# Reading the interface between a nanobody and KNR4

The target is the cell wall assembly/cell proliferation coordinating protein KNR4 from Rubinisphaera brasiliensis.

Target sequence: MELLPRINEYWKSEGLELNPPATSAEIDEFATRHGLALPEDFRAFYEYCDGSVGMDEALNEFWPLSEIDTVPAKLSDFCGIPDYSAISRHLPDARNYFVFADHSIWACVYAIRLTQDGNAGNPVIVINNGRSYDTVADSFTGFWNKYLAMSGEIFL

Starting nanobody sequence: QVQLQESGGGLVQAGSSLRLACAATGSTFNIEAMGWYRQAPGKQRGMVAIISSKGRSVYADSVKGRFTISRDNAKNTVYLQMNSLKPEDTATYYCHAGVRIGPYSPGRYDHYWGQGTQVTVSS

Residues are numbered sequentially along each chain, not by an antibody scheme. The site combines nonpolar target residues (M55, L59, F78, I81, I105, W106) with acidic ones (E57, E61, E67). The nanobody meets it with all three CDR loops and part of its framework.

None of these binders has been made or tested; every structure and binding effect is computed. Each trial alters the reference, meaning the best design so far, and is compared with it.

## Trial 1

What is the verdict on R to G at position 56?

Prediction: Strongly beneficial. In CDR2, the binder's R56 lies against target E57 and forms a salt bridge with it. Glycine gives up that bridge and only grazes target E57 and L59, while binder S52 gains a contact with L59. Glycine has no side chain and permits backbone angles that other residues resist, so the loop may settle more comfortably. This design becomes the reference.

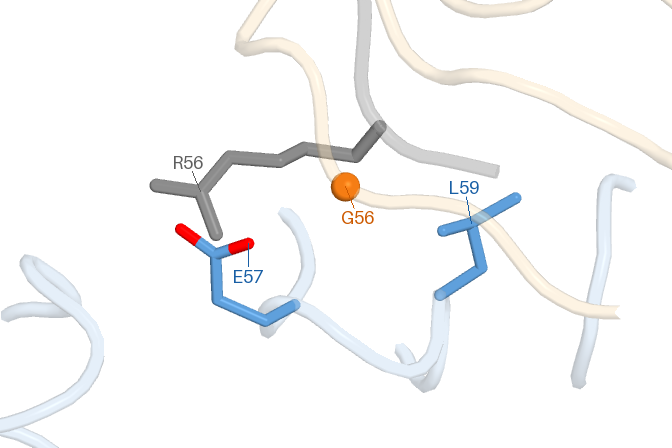
R to G at position 56 beside target E57 and L59, with the old side chain in gray, the new one in orange and target residues in blue. Only one of the repeated predictions is pictured each time, with dashes for its possible hydrogen bonds; the discussion ignores those that don't recur across predictions.

## Trial 2

How does G to Q at position 56 affect binding strength?

Prediction: It decreases sharply. Glutamine rests against target E57 and L59, which glycine hardly reaches, but binder S52 loses its contact with L59. Both arginine and glutamine fare much worse than glycine, suggesting that room or backbone freedom matters more here than touching E57. The reference keeps G56.

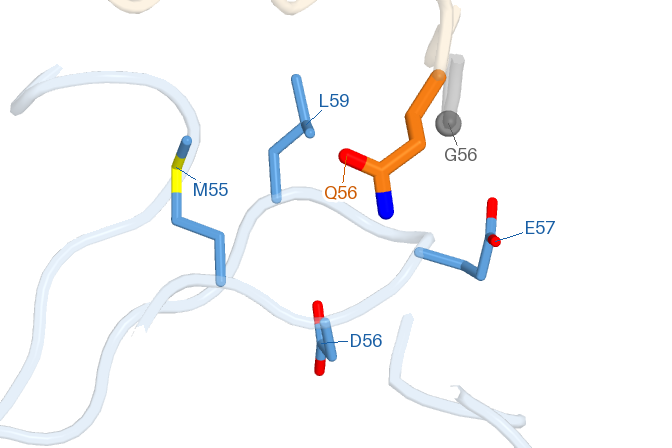
G to Q at position 56, with target M55, D56, E57 and L59.

## Trial 3

Will the target be bound less tightly after S to D at position 52 together with G to Y at position 56?

Prediction: Yes, much less tightly. Binder D52 touches target L59 as the serine does, and Y56 leans on target E57 and hydrogen-bonds to it. The aspartate may be unwelcome so near a leucine and an acidic patch, and tyrosine again puts a side chain at position 56. The two effects cannot be separated, and neither swap is kept.

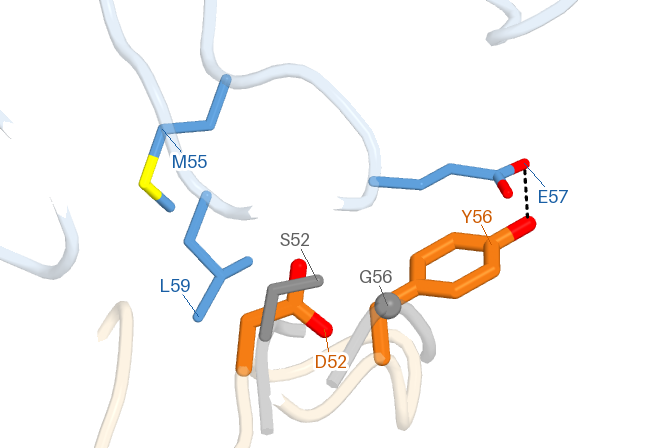
S to D at position 52 and G to Y at position 56, with target M55, E57 and L59.

## Trial 4

For binding, is R to P at position 108 together with H to F at position 111 an upgrade or a downgrade?

Prediction: An upgrade. Both swaps lie in CDR3. Binder R108 forms a salt bridge with target E67 but also sits near the like charge of target K74; proline has neither interaction and makes no lasting contact. At position 111, histidine touches target F78 and I105, and phenylalanine adds W106.

A nonpolar ring plausibly suits that patch, and removing a repulsion may help too, although binder G107 loses its backbone hydrogen bond to target W106. The credit belongs to the pair, and both swaps enter the reference.

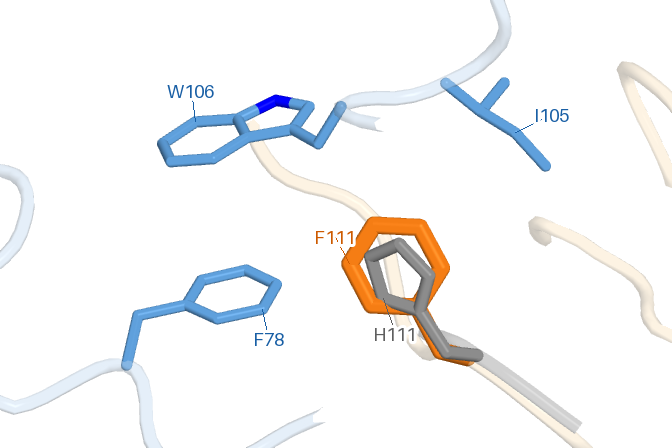
H to F at position 111, with target F78, I105 and W106.

## Trial 5

What is the verdict on I to N at position 50 combined with F to I at position 111?

Prediction: Strongly detrimental. In CDR2, binder I50 sits against target L59 and S104, whereas asparagine offers just a hydrogen bond to S104. Binder I111 retains target F78 and I105 but loses W106. Each swap removes nonpolar contact, so either or both could be responsible. The reference is unchanged.

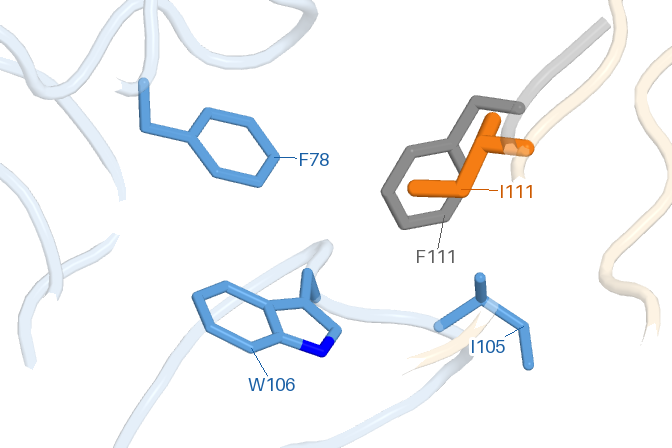
F to I at position 111, with target F78, I105 and W106.

## Trial 6

What does R to N at position 100 do to binding strength?

Prediction: It falls steeply. Binder R100, in CDR3, forms a salt bridge with target E61. Asparagine is shorter and uncharged, and holds no consistent contact with the target. With no other contact changing, the lost charge pair is the likely cause. R100 stays.

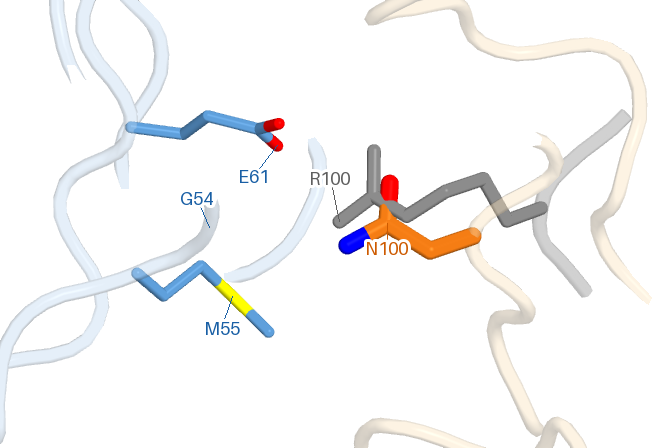
R to N at position 100, with target G54, M55 and E61.

## Trial 7

Will the target be held less tightly after V to M at position 58?

Prediction: Yes, far less tightly. Valine and methionine at this CDR2 position touch the same target residues: A58, L59 and H103. Elsewhere, binder S52 slips off target L59 and binder S105 meets target V53. These small shifts do not readily explain so large a loss. The reference keeps V58.

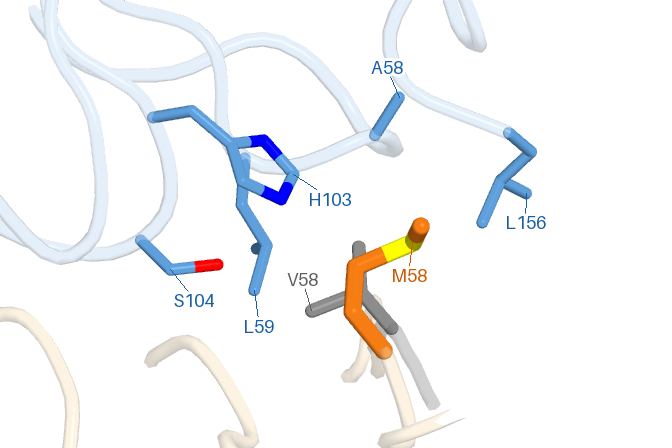
V to M at position 58, with target A58, L59, H103, S104 and L156.

## Trial 8

Is P to S at position 106 an upgrade or a downgrade for binding?

Prediction: An upgrade. Binder P106, in CDR3, rests on target E61 and P64. Serine keeps the E61 contact and hydrogen-bonds to the backbone of target S52 and F62. Next door, binder G107 gains backbone hydrogen bonds to target E61 and W106, and binder P108 now reaches target E67.

Proline cannot donate a hydrogen bond and restricts the backbone. A small polar residue probably both supplies bonds and lets the loop seat more closely. S106 joins the reference.

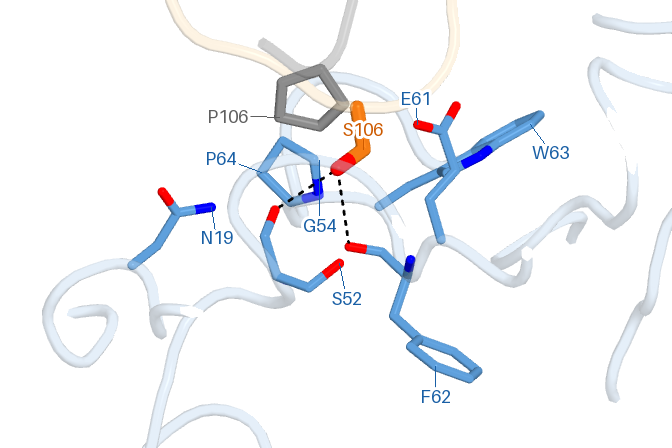
P to S at position 106, with nearby target residues including S52, E61, F62 and P64.

## Trial 9

What is the verdict on R to S at position 100?

Prediction: Strongly detrimental. Serine lacks the reach and charge for the salt bridge that binder R100 makes with target E61. The variant cannot be placed on the target with confidence, so its contacts are uncertain. Still, two short neutral replacements both fare badly, which supports a need for the charge pair. R100 is retained.

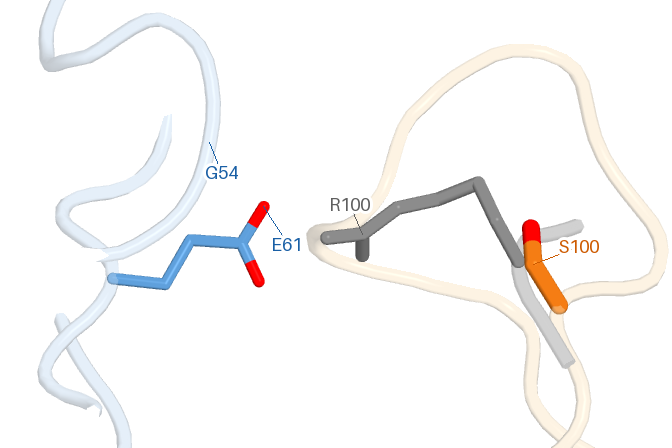
R to S at position 100, with target G54 and E61.

## Trial 10

How does binding strength respond to Y to W at position 109?

Prediction: It drops substantially. Binder Y109, in CDR3, hydrogen-bonds to target E61 and lies against E61, I105 and W106. Tryptophan keeps only I105 and picks up target M55. Binder H96 also loses target I105, and binder S106 trades its side-on contact with E61 for contacts with E67. The larger ring, lacking tyrosine's hydroxyl, seems to fit poorly and disturb its neighbours. The reference keeps Y109.

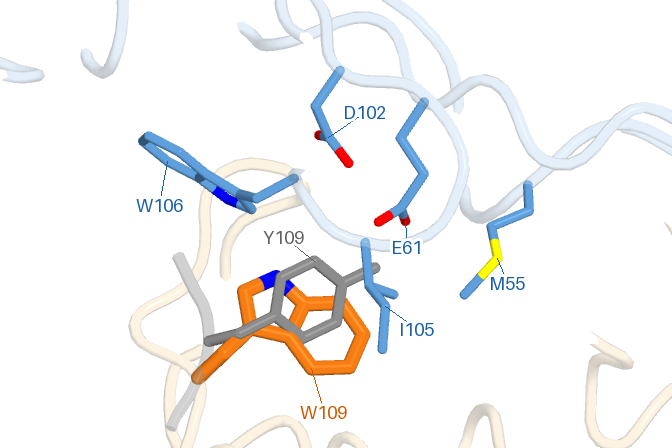
Y to W at position 109, with target M55, E61, D102, I105 and W106.

## Trial 11

Will the target be bound less tightly after S to F at position 105?

Prediction: No, about as tightly. Binder S105, in CDR3, has no persistent contact with the target. Phenylalanine settles against target V53, and its backbone hydrogen-bonds to that of target G54. These additions bring no clear benefit, perhaps because the position lies at the edge of the interface. The reference keeps S105.

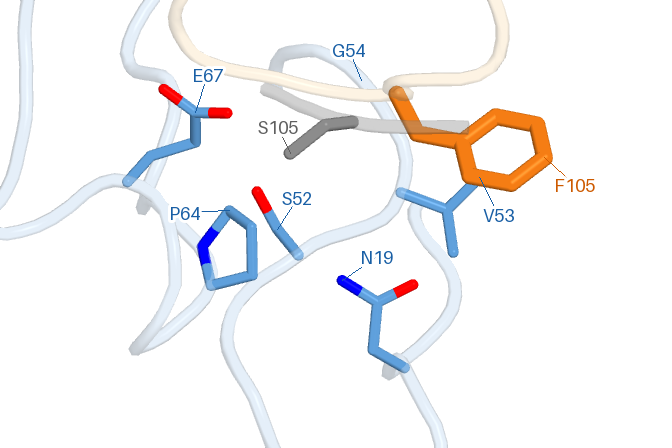
S to F at position 105, with nearby target residues including V53 and G54.

## Trial 12

For binding, is P to Q at position 108 an upgrade or a downgrade?

Prediction: Neither; a sideways move. Both binder residues touch target E67. With glutamine, binder S106 shifts from target E61 toward E67 and loses its hydrogen bond to target F62, while binder G107 loses its bond to E61. Proline therefore seems dispensable, as do those two bonds in this setting. P108 remains in the reference.

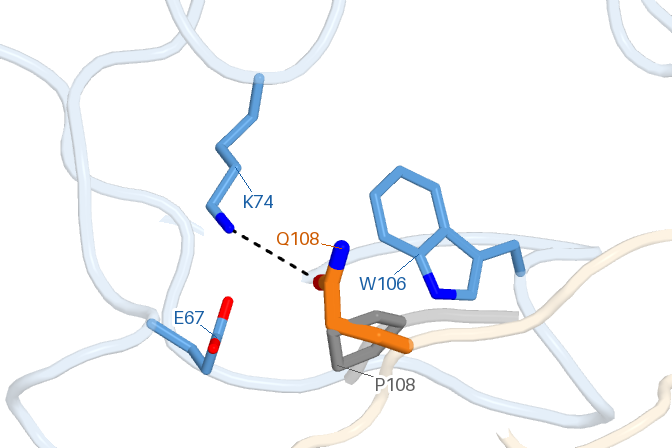
P to Q at position 108, with target E67, K74 and W106.

## Trial 13

What is the verdict on F to V at position 111?

Prediction: Strongly detrimental. Binder F111 spans target F78, I105 and W106, whereas valine merely brushes I105. Farther away, binder S52 loses target M55 and L59. Valine is nonpolar but apparently too small to cover this patch. F111 stays.

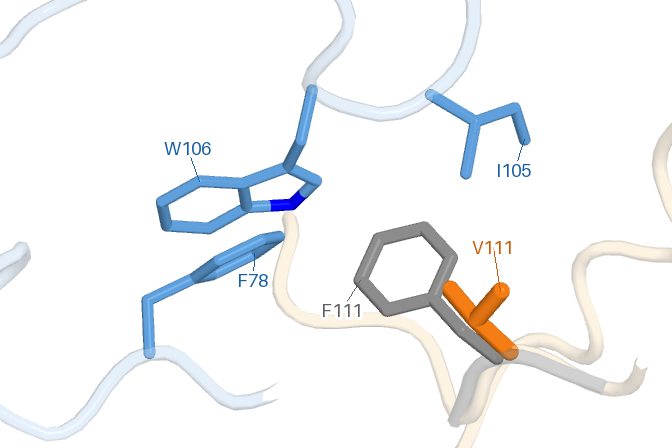
F to V at position 111, with target F78, I105 and W106.

## Trial 14

What effect does F to I at position 111, on its own, have on binding strength?

Prediction: A large decrease. Isoleucine reaches target F78 and I105 but misses W106, and binder S52 loses target M55. This swap could thus account for the loss in trial 5, leaving the effect of N50 unknown. Taken with valine, it suggests that the patch favors a broad, flat ring over a branched chain. The reference keeps F111.

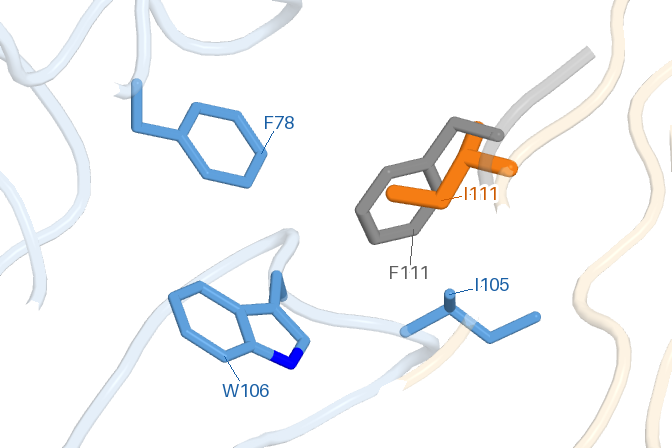
F to I at position 111, with target F78, I105 and W106.

## Trial 15

Will the target be held less tightly after V to Y at position 58?

Prediction: No, about equally tightly. Binder V58 touches target A58 and L59 in this reference. Tyrosine keeps L59, gives up A58 and extends to target H103 and L156. Binder S52 loses target L59, just as it does with methionine, so neither that loss nor bulk alone explains trial 7. The reference keeps V58.

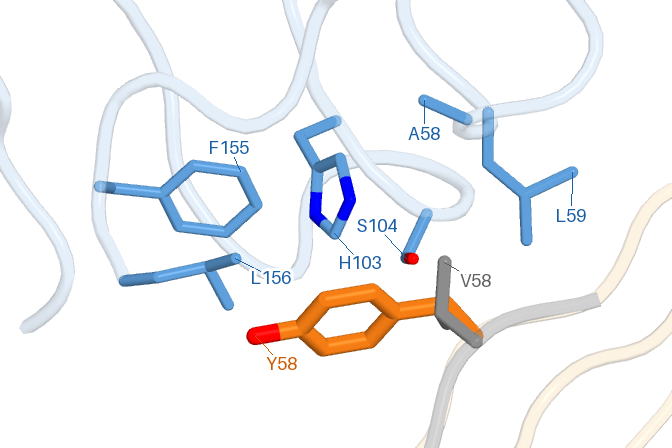
V to Y at position 58, with nearby target residues including A58, L59, H103 and L156.

## The best design

The best design overall comes from trial 8. It carries R to G at position 56, P to S at position 106, R to P at position 108 and H to F at position 111. Its interface is modelled with confidence, and it is predicted to bind far better than the starting nanobody.

Final sequence: QVQLQESGGGLVQAGSSLRLACAATGSTFNIEAMGWYRQAPGKQRGMVAIISSKGGSVYADSVKGRFTISRDNAKNTVYLQMNSLKPEDTATYYCHAGVRIGPYSSGPYDFYWGQGTQVTVSS

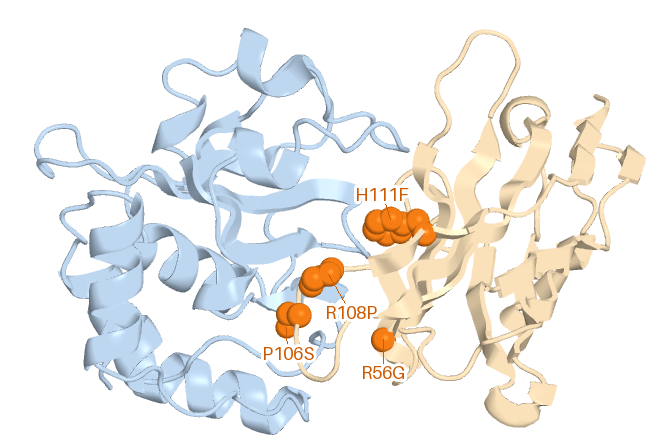
The whole final complex, with the target in pale blue, the binder in pale orange and side chains that differ from the start as orange spheres.

## What this target wants from a binder

Around target E61, the predictions favor a long, positively charged side chain at binder position 100 and a tyrosine at 109 that both hydrogen-bonds to E61 and covers target I105 and W106. At binder position 106 they prefer a small hydrogen-bond donor, serine, to proline.

On the patch formed by target F78, I105 and W106, they favor an aromatic ring at binder position 111. Binder A33 and H96 also touch I105, and framework Y37, R45 and W113 cover target I81, though no trial varies these positions.

Near target E57 and L59, the predictions favor glycine at binder position 56, even at the cost of a salt bridge. Binder I50, S52 and V58 supply the contacts with L59. Tyrosine is tolerated at binder position 58, as are phenylalanine at 105 and glutamine at 108.

The computed results argue against larger residues at binder position 56, methionine at 58, short neutral residues at 100, tryptophan at 109, and valine or isoleucine at 111. Aspartate at 52 and asparagine at 50 appear only in unfavorable pairs, so their own effects remain open.